Side-chain changes in a minibinder against the thioesterase THEM4

A strand phenylalanine distinguished the site on acyl-coenzyme A thioesterase THEM4, from the bacterial division WOR-3: it offered a 64-residue minibinder both a ring to pack against and a backbone to pair with. All structures and shifts in binding were computed, and none was checked by experiment.

Target sequence: MPVKNSGNCFACGPNNEHGLRLDIRPNTEGVEFVFTPPARFQGWDGIVHGGIVSTLLDELIAWACSDRGFEAVTGELVVRFRKPLPVGRPVRGIGRIVREKGRLLVGESRLLDEAGETIAEAGGKMMKA

Starting binder: EEILSFDQLAPYDNEVRFIGAPSALALALAANGNPLPDFKAKAKAKGKDYVGFFSNGDLYFREE

Modelled complex:
């Protein structure tokens, strides 16, 4: 089933005033962003909710698929949480596709803190629309 | 039976598996609602397996 990008996407939609409004850009390996999470995304005080972390990682893989010319839906995402993501501190996200077979795209994504250390990382099995 | 929030998993090297896109989870959390019926989450932490469930607009994990 084909999918369409609307301006109201929670993760990257510029028109969703309650969303993340990520500015995801291509790079040589895939895609990236820098994002400073506001306090409204916290779970525990000062810590970004794990659901938001997981969404950041998923969106990086989805945009990596789009950067290769494919619209894809997430079939399965596996997230490894290494350490908390503080609100108010910049995080760098990177995403890439590491395998393509038929309709399957396998992607990887990672969130890095200001020191370049991994906050969380994911592997995703994406299905071309 | 142990019940954990996402943040109680955070100081551990743990793993959460989502069936489907976790953006539905993020939308549900932002709207203080429940995710779509097809959403499933599981976690591995502390040498144990957990299944996700929603309560009061948030996602928790209970030991399987």
């Amino acid at each position: 089933m084909p999918v369409k990008n609307s301006g109201n996407c929670f993760a990257c939609g510029p028109n969703n005033e309650h969303g993340l409004r990520l500015d995801i850009r291509p790079n040589t390996e895939g895609v990236e962003f820098v994002f400073t999470p506001p306090a409204r995304f916290q779970g525990w005080d000062g810590i970004v909710h794990g659901g938001i972390v997981s969404t950041l990682l998923d969106e990086l893989i989805a945009w990596a698929c789009s950067d290769r010319g494919f619209e894809a839906v997430t079939g399965e995402l596996v997230v490894r949480f290494r350490k908390p993501l503080p609100v108010g501190r910049p995080v760098r996200g990177i995403g890439r596709i590491v395998r393509e077979k038929g309709r399957l795209l396998v992607g990887e994504s990672r969130l890095l803190d200001e020191a370049g250390e991994t906050i969380a990382e994911a592997g995703g099995k994406m299905m071309k629309a | 039976e142990e019940i954990l929030s996402f943040d109680q998993l955070a100081p551990y090297d743990n793993e959460v598996r989502f069936i489907g896109a976790p953006s539905a989870l993020a939308l549900a959390l932002a709207a203080n609602g429940n995710p779509l019926p097809d959403f499933k989450a599981k976690a591995k932490a502390k040498g144990k397996d957990y299944v996700g469930f929603f309560s009061n607009g948030d996602l928790y994990f209970r030991e399987e």

Binder strand residues N14, V16, F18 and G20 initially formed backbone hydrogen bonds with target F81, V79, L77 and G75, respectively. From the binder's helices, F6 rested against target H49, G50, G51 and F81, while A26 and A30 met target F10. Each variant was made from the baseline, the best design so far, and its changes were carried forward only where stated.

1. Binding was examined for F6M, E15D and V16Y, and the prediction was a loss. Binder F6 and V16 had both packed against target F81, and E15 against target V78 and R80. Removing one ring and adding another may have disturbed that fit, but the variant could not be placed reliably.

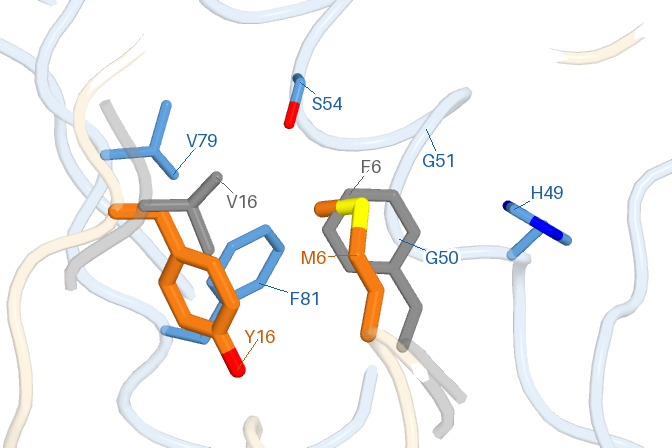
F6M and V16Y near target H49, G50, V79 and F81, with old side chains gray, new ones orange and target residues blue. The close-ups each come from a single predicted structure, whose polar contacts are dashed; a bond that most other predictions lack is treated as absent in the text.

2. Modelling S5E, F6Y and D58S suggested poorer binding. No dependable complex emerged. Tyrosine's hydroxyl may have crowded target G50 and G51, and serine may have been too short to keep binder D58's hydrogen bond to target H49.

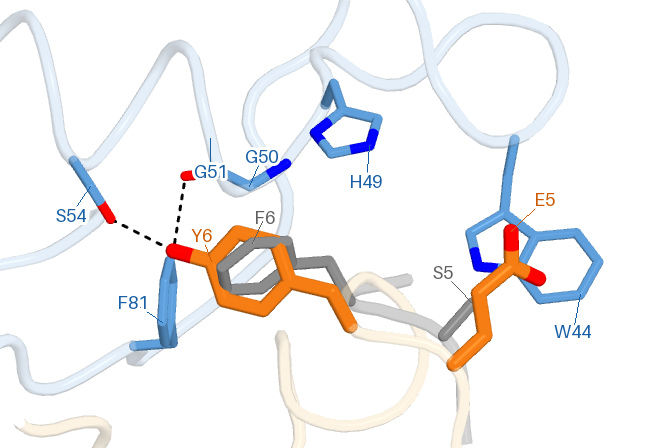
F6Y and S5E near target W44, H49, G50 and F81.

3. Introducing D7W, Q8W, N14F and D58T gave looser predicted binding. Binder D7 and Q8 had lain against target W44, with D7 hydrogen-bonding to its backbone. Two tryptophans were perhaps too bulky for that loop, although their placement was uncertain.

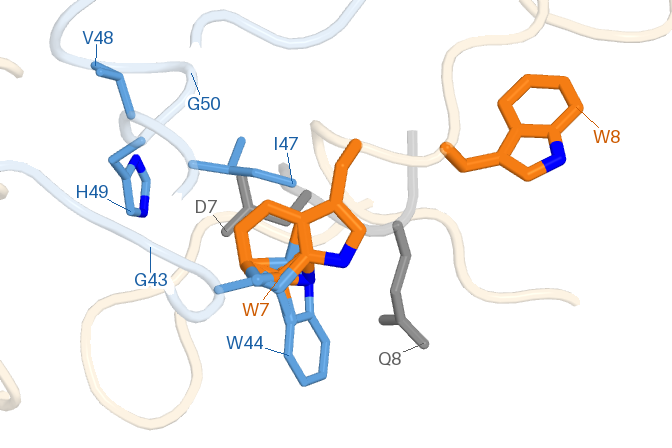
D7W and Q8W near target G43, W44 and I47.

4. The expected effect of S5A, R17P and F18M on affinity was detrimental. Proline could not retain binder R17's salt bridge to target E76 and generally suits strands poorly, while methionine replaced a ring lying on target S54, L77 and V79. The new contacts were unresolved.

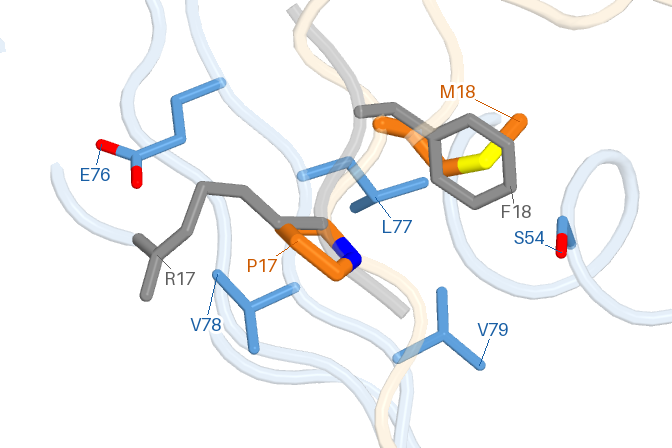
F18M and R17P near target E76, L77, V78 and V79.

5. For F6Y, A10D and A26L, computed binding fell below the baseline. Binder A10 had made no lasting contact, and A26 had met target F10 and T55. This second loss involving F6Y cast suspicion on the hydroxyl, but there was no trustworthy structure to test that reading.

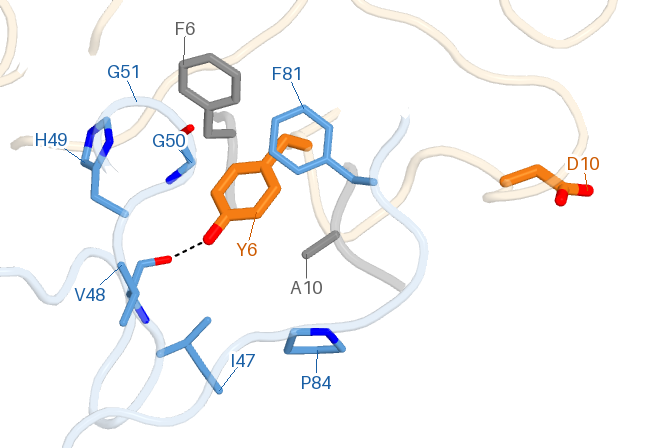
F6Y and A10D near target I47, H49, G50 and F81.

6. Evaluation of S5M, R17N and S23I predicted poorer binding. Both binder serines had only grazed the target, whereas R17 had paired with target E76. A short, neutral asparagine would give up that attraction, a plausible cost, though the binding geometry remained unclear.

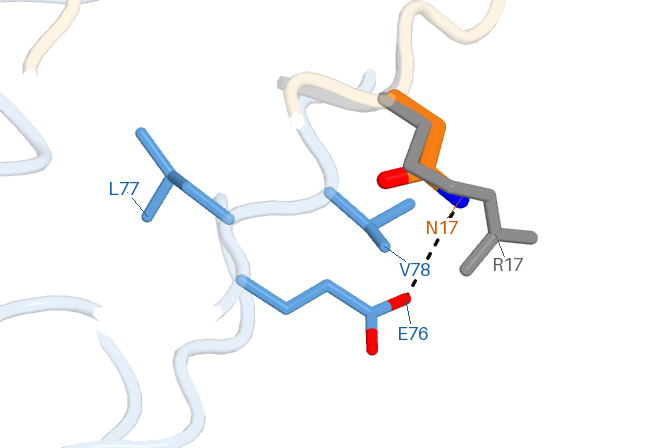
R17N near target E76, L77 and V78.

7. With Q8E, Y12N and F18L introduced, modelled binding loosened. Binder Q8 had leaned on target W44, and Y12 had brushed target F81. Leucine may have covered target L77 and V79 less fully than binder F18, but no convincing arrangement was found.

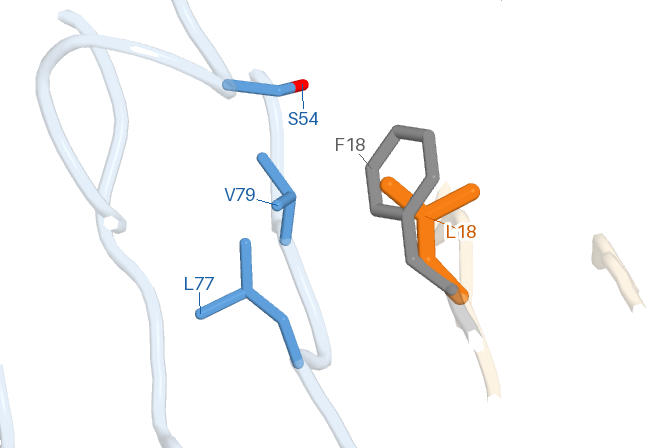
F18L near target S54, L77 and V79.

8. The expected effect of I19Y, A26S and L29D on affinity was negligible. Binder position 19 stayed marginal, S26 lost target F10 and only skimmed T55, and D29 made no regular contact. Binder P22 also lost its hydrogen bond to target T55, suggesting that these interactions were dispensable or offset.

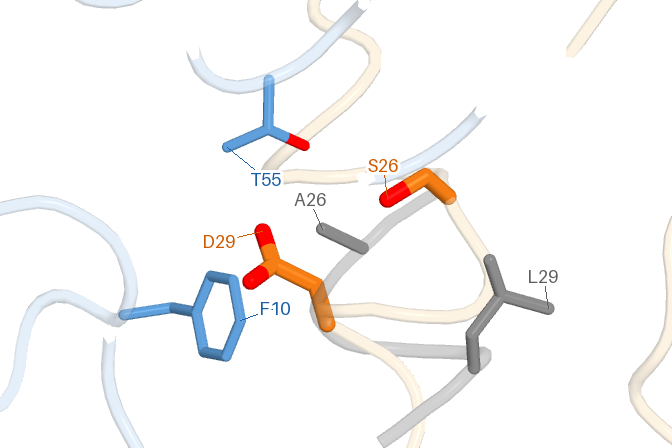
A26S and L29D near target F10 and T55, with the old binder laid onto the new pose.

9. Binding was assessed for S5I, Y12L, P22I and L29Q, and a loss was predicted. Of the four binder residues, only P22 had been well seated, against target S54, T55, D58 and L77. Branched isoleucine may have fitted worse than the compact proline, although its position could not be established.

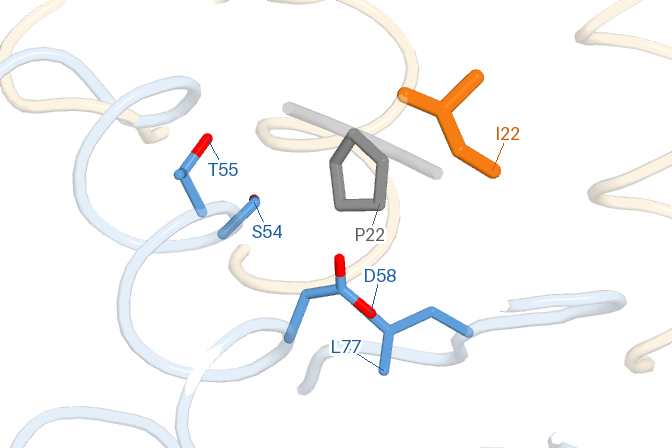
P22I near target S54, T55, D58 and L77, with the variant laid onto the earlier pose.

10. Calculations on F6H, Y12H, F18W and A30D pointed to poorer binding. Both of the binder's interface phenylalanines were replaced, and a charge took the place of the alanine beside target F10. Any of these could have spoiled nonpolar packing, and the model was too uncertain to separate them.

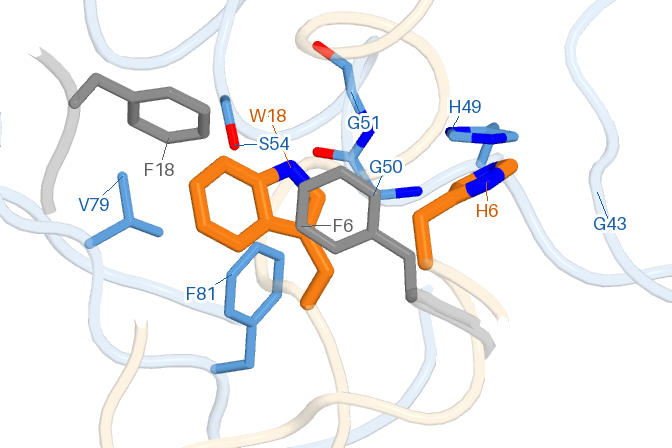
F18W and F6H near target H49, S54, V79 and F81, with the variant laid onto the earlier pose.

11. Introducing N14S, A26L and V51E tightened predicted binding, and this variant became the baseline. Binder L26 reached target G51 and I52 as well as F10 and T55. Binder S14 kept the backbone bond to target F81, and E51 lay outside the interface. Fuller nonpolar packing may have helped, but A26L was never tested alone and had also appeared in the weaker variant 5.

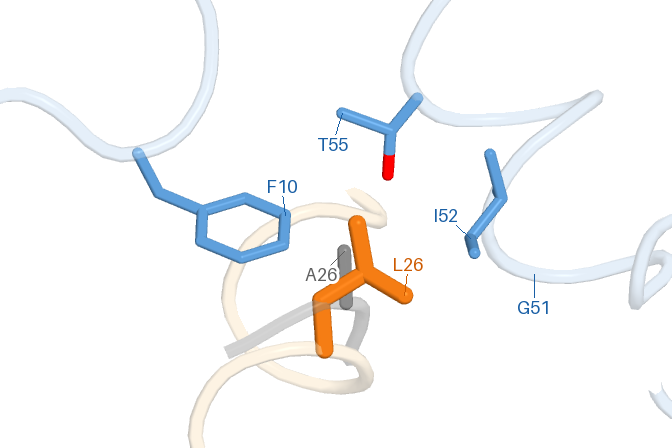
A26L near target F10, G51, I52 and T55.

12. The expected effect of D7N, P11Q, Y12L and S55K on affinity was strongly beneficial, and all four were kept. Binder N7 stayed against target G43 and W44 without aspartate's hydrogen bonds. Binder Q11 grazed target W44 and I47, L12 grazed target F81, and K55 made no stable contact. Elsewhere, binder P22 shifted from target S54 toward T74 and G75, and binder S23 gained a hydrogen bond to target D58. This reseating may have mattered, since the changed residues' own contacts did not explain so large a gain.

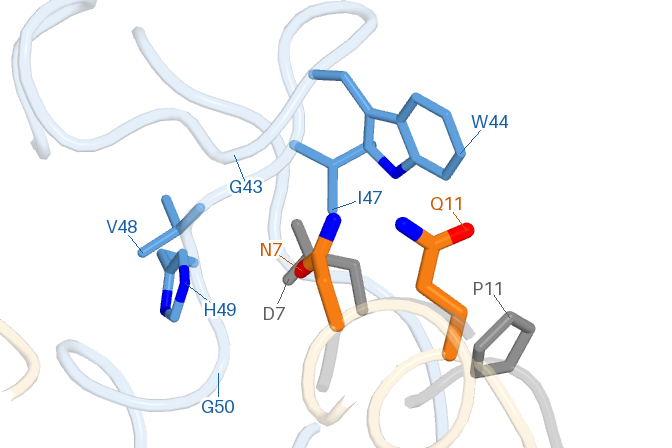
D7N and P11Q near target G43, W44 and I47.

13. Modelling L12R, V16F, R17Y and P22F suggested far poorer binding. The binder had no well-defined placement. Phenylalanine may have been too large where binder P22 had nestled against target T74, G75 and E76, and tyrosine could not replace R17's salt bridge.

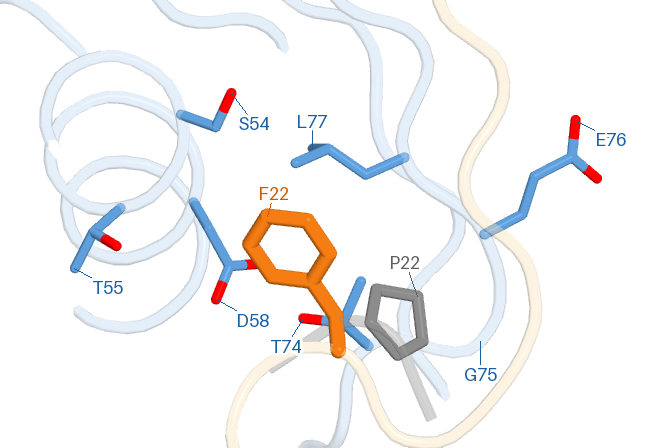
P22F near target S54, T74, G75 and E76.

14. With F6L, L12P and E15Q, predicted binding became much looser. Binder L6 retained target G50 but lost G51 and F81. Binder Q15 gained a hydrogen bond to target R80 as D13 lost its salt bridge there, and P22 slid back toward target S54. Loss of the ring was a likely contributor, though proline may also have reshaped the binder's loop.

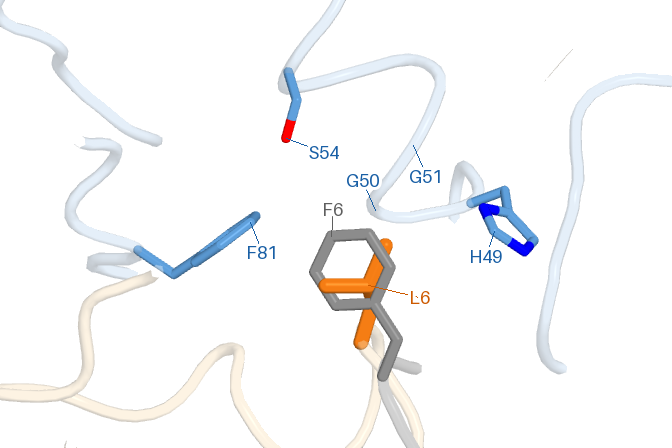
F6L near target G50, G51 and F81.

15. The computed effect of A21H, A31S and N56D on affinity was beneficial, and the changes entered the baseline. None of these binder positions touched the target consistently before or after, and binder L26 lost its packing against target T55. The contacts did not account for the gain.

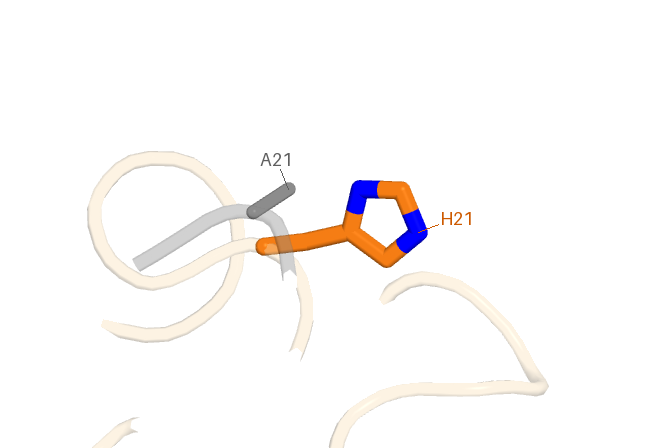
A21H, with no target residue close enough to be drawn.

16. Binding was examined for N7V, D13I and F18Q, and the prediction was a large loss. Binder N7 had lain against target G43 and H49. Isoleucine removed the charge paired with target R80, and glutamine offered a polar amide to nonpolar target L77 and V79. Both were plausible costs, but no credible complex was obtained.

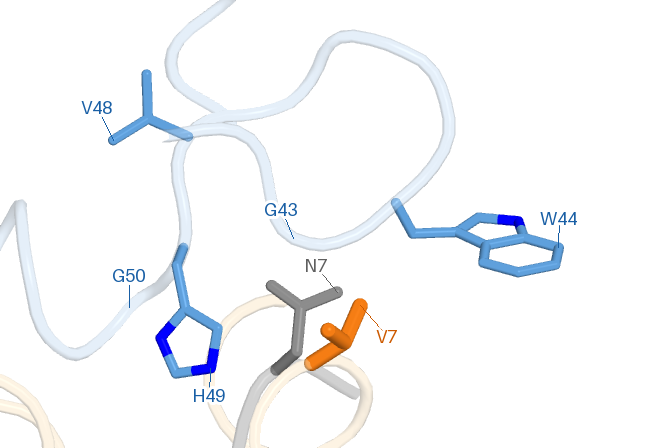
N7V near target G43, W44 and H49, with the variant laid onto the earlier pose.

17. Calculations on D13N, F18W and A30M indicated far poorer binding. Binder W18 held target L77 but lost S54 and V79, suggesting that the larger ring fitted badly, while M30 still met target F10. Binder N13 hydrogen-bonded to target R82, and E15 took over the salt bridge to target R80. Binder P22 and S23 also lost contacts along target T74 to E76, so the cause may have been shared.

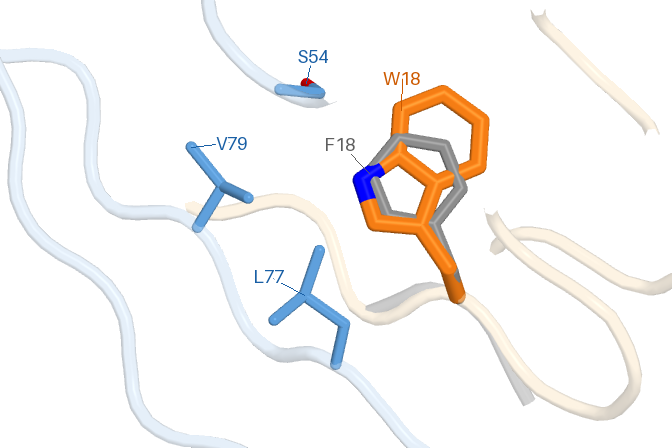
F18W near target S54, L77 and V79.

Variant 15 was the best design overall, with a confidently modelled interface and far better predicted binding than the start. It carried D7N, P11Q, Y12L, N14S, A21H, A26L, A31S, V51E, S55K and N56D.

Final binder: EEILSFNQLAQLDSEVRFIGHPSALLLALASNGNPLPDFKAKAKAKGKDYEGFFKDGDLYFREE

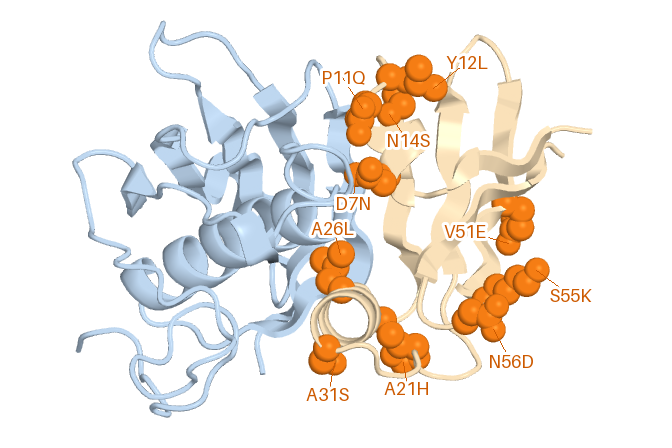
The final complex, with the target pale blue, the binder pale orange and side chains that differ from the start as orange spheres.

The predictions favored a binder strand whose positions 14, 16 and 18 paired with the backbone of target F81, V79 and L77. Around it, they favored phenylalanine at binder 6 against target G50, G51 and F81, and at binder 18 against target S54, L77 and V79. An acid at binder 13 and arginine at 17 complemented target R80 and E76. Compact P22 and hydrogen-bonding S23 seated the binder's second helix near target T74, while nonpolar L26 met target S54, and L27 and A30 covered target F10.

Because changes always came in groups, these preferences remained inferences. The predictions tolerated some substitutions at the rim, but disfavored every variant that replaced binder F6 or F18, removed the charge at 13 or 17, or added bulk at 16 or 22.